The starting design is an antibody Fv whose heavy and light chains are modelled lying across a largely helical face of a haloacid dehalogenase from the Terrabacteria group.

Target sequence: MSIQAVVFDIGGVLEIDVIETMEIDLNKRWEQRLGLQAGELDTRMEPIWHAGSLGECTEEDVHQEMEKRLGMTQEQVSEYMHEMWDWYCGRLNEPMADLFRSLRPRYKTAILSNSFVGARREEQQRYHFDEMCDLIIYTHEEGIAKPDPRIFELACKRLNVQPTHMLFVDDSQKNIDAAHALGIHAILCRETEQTIADIQACLLAHS

Starting design: VH: EVQLLESGGGLVQPGGSLRLSCAASGFTFSKGRAAWVRQAPGKGLEWVSLLSGGSESTYYADSVKGRFTISRDNSKNTLFLQMNRLRVEDTAVYFCVRFVFDGGDLQALWGRGTLVTVSS VL: DIQMTQSPSTLSASVGDRVTMTCRASQTVDSYLAWYQQKPGKAPKLLIYQASILQSGIPSRFSGSGSGTEFTLTISSLQPDDVATYYCQQDYAVWTFGLGTKVEIK

Backbone model:
Amino acid sequence: MSIQAVVFDIGGVLEIDVIETMEIDLNKRWEQRLGLQAGELDTRMEPIWHAGSLGECTEEDVHQEMEKRLGMTQEQVSEYMHEMWDWYCGRLNEPMADLFRSLRPRYKTAILSNSFVGARREEQQRYHFDEMCDLIIYTHEEGIAKPDPRIFELACKRLNVQPTHMLFVDDSQKNIDAAHALGIHAILCRETEQTIADIQACLLAHS
Amino acid sequence: EVQLLESGGGLVQPGGSLRLSCAASGFTFSKGRAAWVRQAPGKGLEWVSLLSGGSESTYYADSVKGRFTISRDNSKNTLFLQMNRLRVEDTAVYFCVRFVFDGGDLQALWGRGTLVTVSS
Amino acid sequence: DIQMTQSPSTLSASVGDRVTMTCRASQTVDSYLAWYQQKPGKAPKLLIYQASILQSGIPSRFSGSGSGTEFTLTISSLQPDDVATYYCQQDYAVWTFGLGTKVEIK
């Protein structure tokens, strides 16, 4: 079956999280600053983190809940959110982004990202993903997320392709397995150079 | 007071159509996900359909896909479920449901339900 | 779909008893599990969300625990007002519900 569309994850594919320890350090610094116990920031915010990932609340709701649940001022919320978005967005995986850009216009291209409310603004500002591909699906805007098969079906519908004509690239095995179950060609991204080679080989074999 | 009120249920023959409405008061539908969940008499709860808040994407249980359509009219602050080609097994109480933040509390709002009976 | 299995299907206990019921998911749902109480002719009422967070206004005798695939709802001291059917629901993916545990007074 010929591949007609190529769909990339963001995290672990187009964005490299060289800063996993930065997330831990961010929350530790703010817990100390706010007089909270280790891990307490995420515990207090867990329902909000979940709601924001599924379109159950707005960014304004998140900010208000941070004031109420963590005792932050509006200025502290703004400061935390800037640091959090720096961590969230990591850095651009330049070789992977170069490949992704090069696939147009021969292939329809899209992003499918499990995401948090605000990610579209922040990632567009930093990386201009809308200029790299034909379609961006942020799951926080869709109300369901990977590995739910319905999010993959949505991607196929919006790209107007059958599953067997799609190549999907993601760093999560459970997302790869879900794509395979729908007949989607899928490549697990473990490291950049090998993944680029695997993508190129797959596109050549299914030309 | 934050409320969801369903209407439009009733008796219908197999193959018929009904349109369910869910009016919201005390909040707006445009800010989050909304769903229809049904309960056949004496049975458990079954998810039917979901409308996303942001992109207004729609999702359906396999049992209703192609026959039911979820939609929202923001000017009326109302969620709808258009049900076509109804079958006896669609007989249920239909609930309108969403999670909302109101005053900083997460709430699950369920309407009172509207009964749909499909019988010849 | 993620299948939710509740047990027992029916539970009889005396007023004041500690009551425990379980919900098992066919795959991990992390902590994205809710518990509902439903009385005949009424809409379900949210008791617990995120596996263990008690909804505002729900009596403290209700508590939830668990993560991954196994979850428990506990009523520390059963009251007559607690006679109902209890459903678990996962929100990890598209919602699915357990078949319910009906709680009765002996």
């Amino acid at each position: 079956m010929s591949i007609q569309a190529v769909v990339f994850d963001i995290g672990g594919v187009l964005e490299i999280d060289v800063i996993e320890t930065m997330e831990i350090d961010l929350n530790k610094r703010w817990e100390q600053r706010l007089g909270l116990q280790a891990g307490e920031l995420d515990t207090r915010m867990e329902p909000i983190w979940h709601a924001g990932s599924l379109g159950e609340c707005t960014e304004e709701d998140v900010h208000q809940e941070m004031e109420k649940r963590l005792g932050m001022t509006q200025e502290q919320v703004s400061e935390y959110m800037h640091e959090m978005w720096d961590w969230y967005c990591g850095r651009l995986n330049e070789p992977m982004a170069d490949l992704f850009r090069s696939l147009r216009p021969r292939y329809k291209t899209a992003i499918l990202s499990n995401s948090f409310v605000g990610a579209r603004r922040e990632e567009q500002q930093r990386y201009h993903f809308d200029e790299m591909c034909d379609l961006i699906i942020y799951t926080h805007e869709e109300g369901i997320a990977k590995p739910d098969p319905r999010i993959f079906e949505l991607a196929c519908k919006r790209l107007n392709v059958q599953p067997t004509h799609m190549l999907f690239v993601d760093d999560s095995q459970k997302n790869i397995d879900a794509a395979h179950a729908l007949g989607i060609h899928a490549i697990l991204c473990r490291e950049t150079e090998q993944t680029i080679a695997d993508i190129q080989a797959c596109l050549l074999a299914h030309s | 007071e934050v409320q969801l009120l369903e209407s439009g249920g009733g008796l219908v023959q197999p193959g018929g159509s009904l349109r369910l409405s869910c009016a919201a008061s005390g909040f707006t539908f445009s800010k989050g996900r909304a769903a229809w969940v049904r309960q056949a008499p004496g049975k458990g709860l079954e998810w039917v359909s979901l409308l996303s808040g942001g992109s207004e994407s729609t999702y359906y249980a396999d049992s209703v896909k192609g026959r039911f359509t979820i939609s929202r009219d923001n000017s009326k602050n109302t969620l709808f479920l258009q049900m076509n080609r109804l079958r006896v097994e669609d007989t249920a109480v239909y609930f309108c449901v969403r999670f909302v933040f109101d005053g900083g509390d997460l709430q699950a709002l369920w309407g009172r339900g509207t009964l749909v009976t499909v019988s010849s | 779909d993620i299948q939710m299995t509740q047990s027992p299907s029916t539970l009889s206990a005396s007023v004041g008893d500690r009551v425990t019921m379980t919900c098992r998911a066919s795959q991990t749902v992390d902590s994205y599990l809710a518990w509902y109480q439903q009385k005949p002719g009424k809409a379900p009422k949210l008791l617990i969300y995120q596996a263990s967070i008690l909804q505002s206004g729900i009596p403290s005798r209700f508590s939830g625990s668990g993560s991954g695939t196994e979850f428990t709802l506990t009523i520390s001291s059963l009251q007559p007002d607690d006679v109902a059917t209890y459903y678990c629901q996962q929100d990890y993916a598209v919602w699915t519900f357990g078949l319910g545990t009906k709680v009765e007074i002996k």

In what follows, structures and binding effects alike come from computation, not measurement. Binder residues are prefixed H: or L: and numbered sequentially along each chain; unprefixed residues belong to the target.

H:Arg33 forms a salt bridge with Glu56, while H:Phe101 rests against Ile48, Ala51, Cys57 and Asp61. CDR-H2 hydrogen-bonds to Glu141 and Glu142. The light chain covers Pro47 and His50, and its CDR-L3 reaches Asp148 and Arg150.

The H:Ser52Asp and L:Tyr32Phe variant is predicted to fall far short of the starting design in binding. H:Ser52, in CDR-H2, lies against Glu142, and L:Tyr32, in CDR-L1, against His50. The variant has no reliable pose. Crowding and repulsion between aspartate and Glu142 are plausible, but the loss of the tyrosine hydroxyl may also matter. Neither mutation is kept.

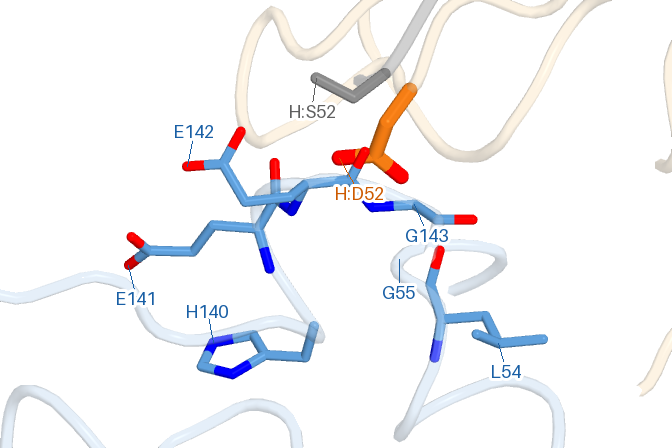
H:Ser52Asp near Glu141, Glu142 and Gly143, overlaid on the earlier pose, with the old side chain gray, the new one orange and target residues blue. Each close-up shows one of several predicted models, with close polar atoms joined by dashes; the text counts only contacts that most of the models share.

With H:Gly104Leu and L:Tyr92His, computed binding is much weaker than for the starting design. The CDR-H3 glycine only grazes Glu65, Lys68 and Arg69, and the CDR-L3 tyrosine grazes Pro147. Such slight contacts do not explain why the variant cannot be placed confidently, although leucine may restrict a loop that needs glycine's flexibility. Both mutations are dropped.

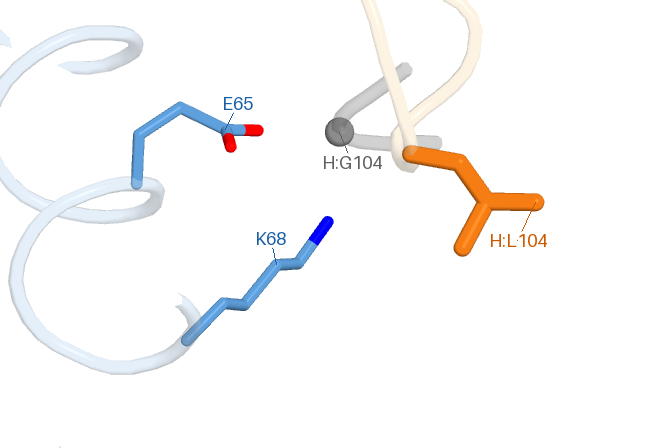
H:Gly104Leu with Glu65 and Lys68.

Compared with the starting design, the binder carrying L:Ile53Tyr shows a predicted gain in affinity. Isoleucine at this CDR-L2 position packs against Pro47. Tyrosine preserves that contact and adds a hydrogen bond to the Thr43 backbone, so it probably helps by pairing a ring that suits proline with a polar tip. This becomes the best design so far.

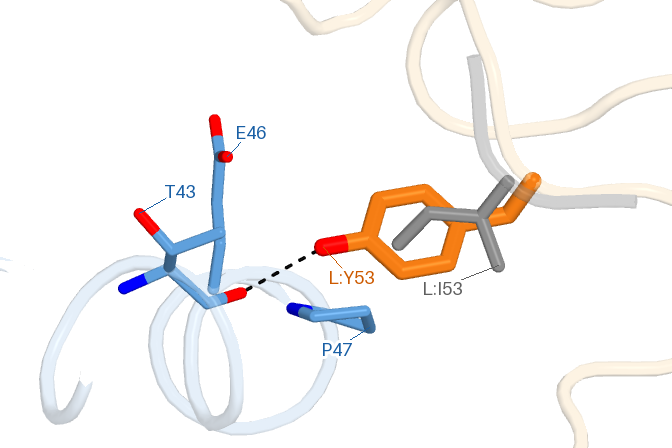
L:Ile53Tyr with Thr43, Glu46 and Pro47.

The binder bearing H:Phe99Leu and H:Gly103Asn, both in CDR-H3, is expected to hold the target about as well as the best design so far. Leucine packs against Glu56 as phenylalanine does, and asparagine bonds to Lys68 as the glycine backbone does. Elsewhere, H:Asp62 gains a salt bridge with Arg150, but H:Lys65 comes near that same positive charge, perhaps offsetting it. The mutations are not retained.

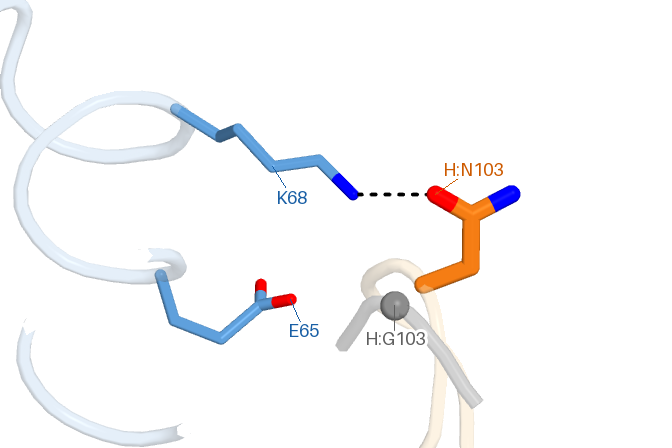
H:Gly103Asn with Glu65 and Lys68.

Together, H:Gly53Pro and L:Asp30Glu are expected to strengthen the complex. Neither original residue makes a steady target contact. Proline in CDR-H2 now packs against Gly55, Glu142 and Gly143, while the longer glutamate in CDR-L1 reaches Lys174 to form a salt bridge. These gains apparently outweigh the loss of H:Ser55's hydrogen bonds to Glu141 and Glu142. Both mutations are carried forward.

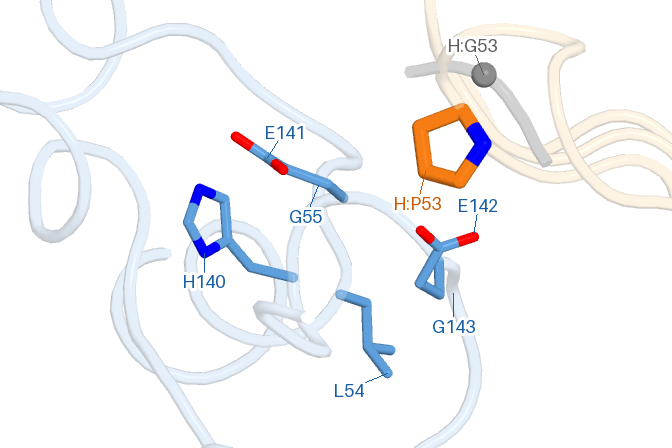
H:Gly53Pro with Gly55, Glu142 and Gly143.

Modelling suggests that H:Ser52Gly with L:Ala93Ile enhances recognition further. Glycine only brushes Glu142 and Gly143, and neighbouring H:Tyr59 gains packing against Glu142. In CDR-L3, isoleucine meets Asp148 as alanine does, but with a larger side chain. Extra room in CDR-H2 or fuller packing in CDR-L3 could account for the gain. Both join the best design so far.

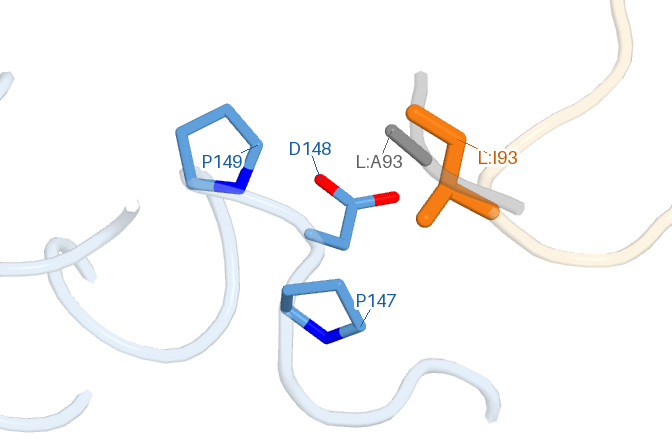
L:Ala93Ile with Pro147, Asp148 and Pro149.

The H:Lys31Asp and L:Asp91Ser variant underperforms the best design so far in predicted binding. CDR-H1 loses its light touch on Thr58, and CDR-L3 its hydrogen bond to His50. Despite some new packing elsewhere, the L:Asp1 salt bridge to Arg150 also disappears, as does H:Pro53's contact with Gly55. An aspartate at H:31 may be poorly suited to this acidic part of the target. The pair is discarded.

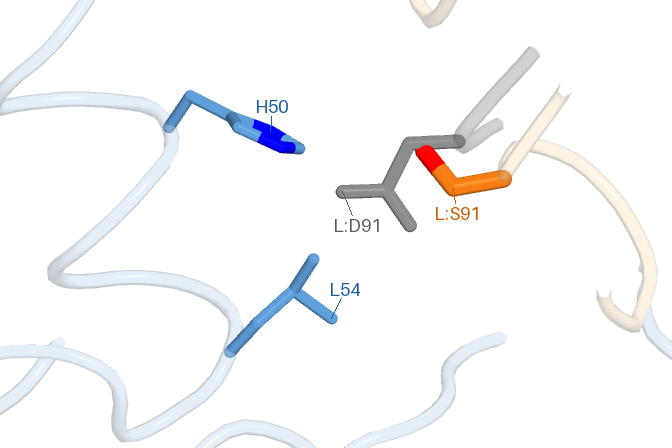
L:Asp91Ser with His50 and Leu54.

For H:Gly52Phe with L:Glu30Ile, computed binding is much weaker than for the best design so far. No dependable pose emerges. Phenylalanine likely overfills the space beside Glu142 and Gly143, consistent with a preference for small residues at H:52. Isoleucine also cannot replace glutamate's salt bridge to Lys174, so either mutation could be responsible. Neither is adopted.

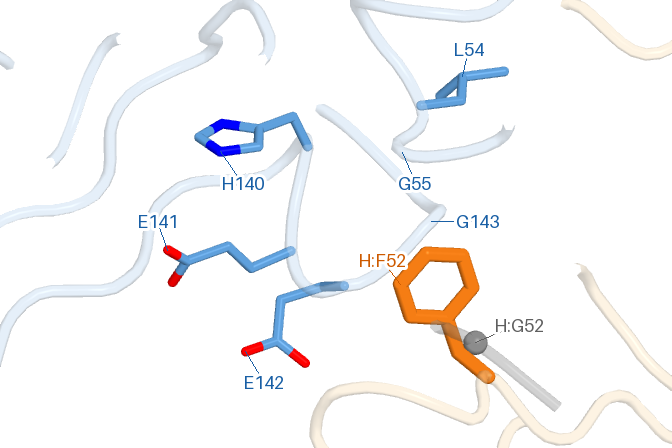
H:Gly52Phe with Glu141, Glu142 and Gly143.

Relative to the best design so far, the binder carrying H:Pro53Gly and L:Tyr32Asp shows a predicted loss of affinity. Reverting to glycine removes the packing against Gly55 and Glu141 through Gly143, while aspartate scarcely reaches His50, which the tyrosine ring covers. H:Ser55 recovers hydrogen bonds to Glu141 and Glu142, but the L:Asp91 bond to His50 and the L:Asp1 salt bridge are lost. The recovered bonds seem insufficient compensation, and both rings stay.

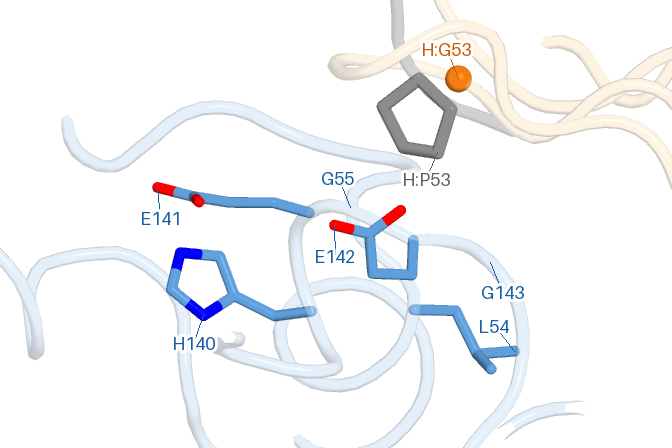
H:Pro53Gly with Gly55, Glu141, Glu142 and Gly143.

The binder bearing H:Arg33Gln and L:Asp91Gln is expected to hold the target far less well than the best design so far. In CDR-H1, glutamine keeps the contacts with Gly143, but it loses the packing on Leu54 and Glu56 and trades the Glu56 salt bridge for a neutral hydrogen bond. Glutamine at L:91 loses His50. Arginine's charge and reach probably matter here, though the pairing prevents a firm assignment. Both mutations are rejected.

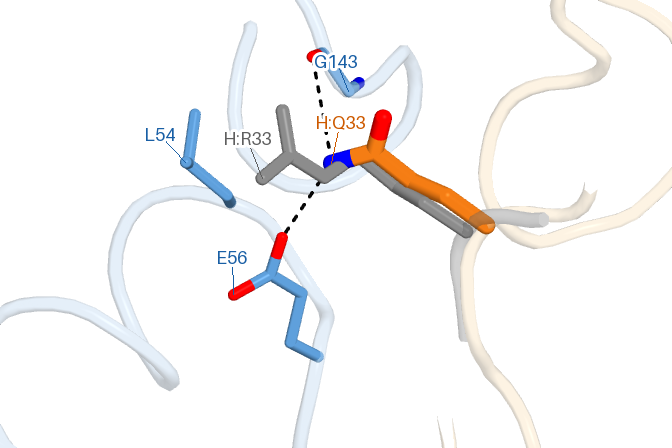
H:Arg33Gln with Leu54, Glu56 and Gly143.

H:Tyr59Arg combined with L:Tyr92Leu is expected to weaken the complex greatly. H:Tyr59, in CDR-H2, bonds to the Glu142 backbone and packs against Glu142, Ile144 and Arg150. L:Tyr92 by now packs against Pro147 and bonds to Lys174. The variant's placement is uncertain, but arginine would bring like charge toward Arg150, and leucine has no hydroxyl to offer Lys174. Both tyrosines remain.

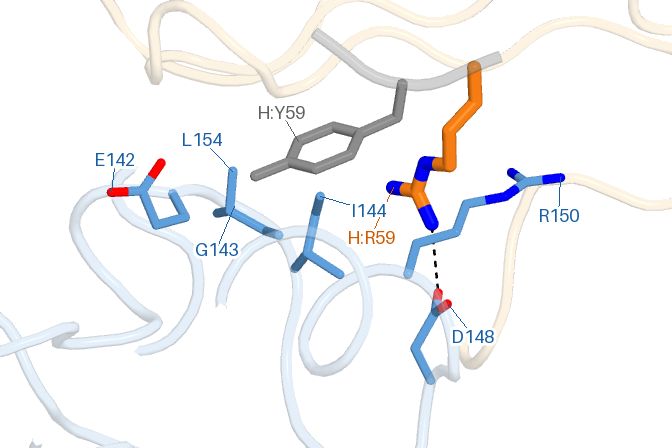
H:Tyr59Arg with Glu142, Ile144 and Arg150.

Modelling suggests that H:Tyr59Met with L:Tyr53Asn severely hinders recognition. Methionine still packs against Ile144 and Arg150 but loses Glu142. The shorter asparagine hardly meets Pro47 and misses the Thr43 backbone. H:Arg33 and H:Phe101 also lose packing on Leu54 and Ala51, respectively. Each tyrosine appears to supply both surface and a well-placed hydrogen bond, a combination its replacement lacks. Neither mutation is kept.

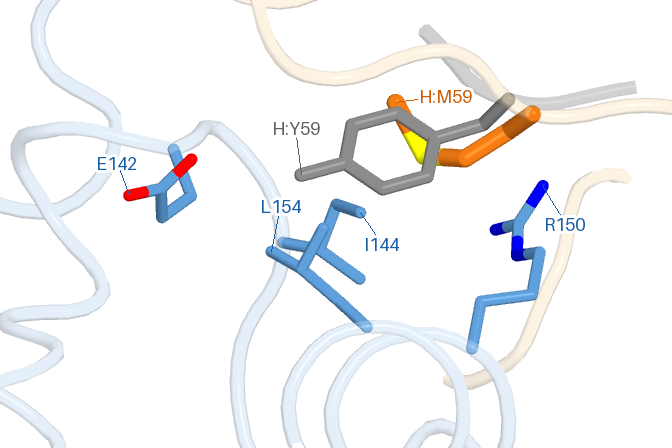
H:Tyr59Met with Glu142, Ile144, Arg150 and Leu154.

The H:Phe99Ile and H:Val100Ala variant is predicted to outperform the best design so far. Isoleucine packs against Glu56, which phenylalanine by now only skims, and alanine brushes it where valine makes no steady contact. H:Phe101 gains a backbone hydrogen bond to Glu56, H:Leu106 packs against that residue, and H:Lys31 forms a salt bridge with Asp61. The H:Gly104 bond to Glu65 and the L:Asp91 bond to His50 are lost.

The two mutations may let CDR-H3 settle more closely around Glu56. Shrinking H:99 need not suffice, since the earlier leucine variant shows no predicted gain. Both are carried forward.

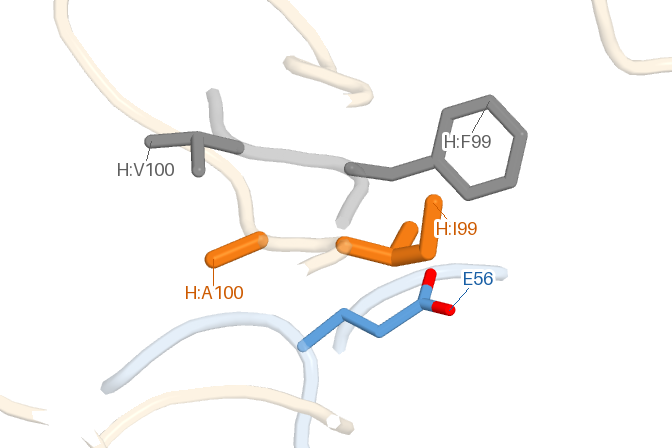
H:Phe99Ile and H:Val100Ala with Glu56.

With L:Tyr49Trp and L:Ile93Asn, computed binding is weaker than for the best design so far. Tryptophan at this framework position keeps Pro47 and adds His50, and asparagine still packs against Asp148. However, L:Tyr53 loses its bond to Thr43 and L:Tyr92 its bond to Lys174. The mutations may disturb these neighbouring tyrosines, and they are not retained.

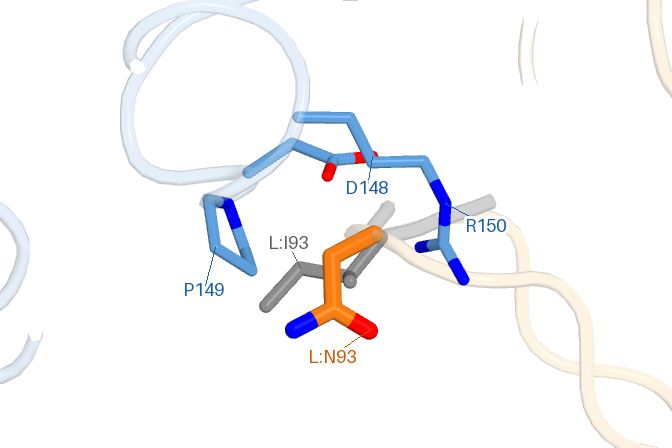
L:Ile93Asn with Asp148, Pro149 and Arg150.

The best design overall carries H:Ser52Gly, H:Gly53Pro, H:Phe99Ile, H:Val100Ala, L:Asp30Glu, L:Ile53Tyr and L:Ala93Ile. It is predicted to bind far better than the starting design, with a confidently modelled interface.

Final design: VH: EVQLLESGGGLVQPGGSLRLSCAASGFTFSKGRAAWVRQAPGKGLEWVSLLGPGSESTYYADSVKGRFTISRDNSKNTLFLQMNRLRVEDTAVYFCVRIAFDGGDLQALWGRGTLVTVSS VL: DIQMTQSPSTLSASVGDRVTMTCRASQTVESYLAWYQQKPGKAPKLLIYQASYLQSGIPSRFSGSGSGTEFTLTISSLQPDDVATYYCQQDYIVWTFGLGTKVEIK

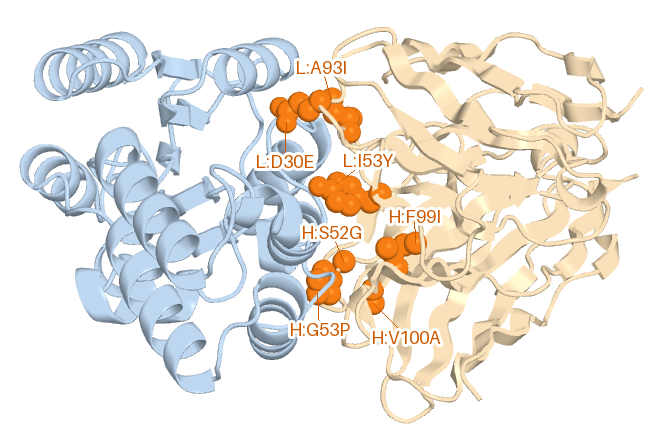
The whole final complex, with the target pale blue, the binder pale orange and side chains that differ from the start as orange spheres.

Against this target, the predictions favor complementary charges: H:Arg33 at Glu56, H:Lys31 at Asp61 and L:Glu30 at Lys174. They favor tyrosines that both pack and hydrogen-bond, namely H:Tyr59 at Glu142, L:Tyr53 at Pro47 and Thr43, and L:Tyr92 at Pro147 and Lys174. Close fit comes from glycine at H:52 beside proline at H:53, compact aliphatic residues at H:99 and H:100, and isoleucine at L:93. H:Phe101, never varied, covers Ile48, Ala51 and Cys57, while L:Tyr32 covers His50.

The predictions disfavor bulky or acidic residues at H:52, a neutral replacement for H:Arg33, and removal of the interface tyrosines. Both replacements of L:Asp91 also occur in poorer variants, although its His50 bond appears dispensable and it ends up near the like charge of Glu56. Only L:Ile53Tyr is tested alone, so the other preferences are inferred from paired mutations and modelled contacts.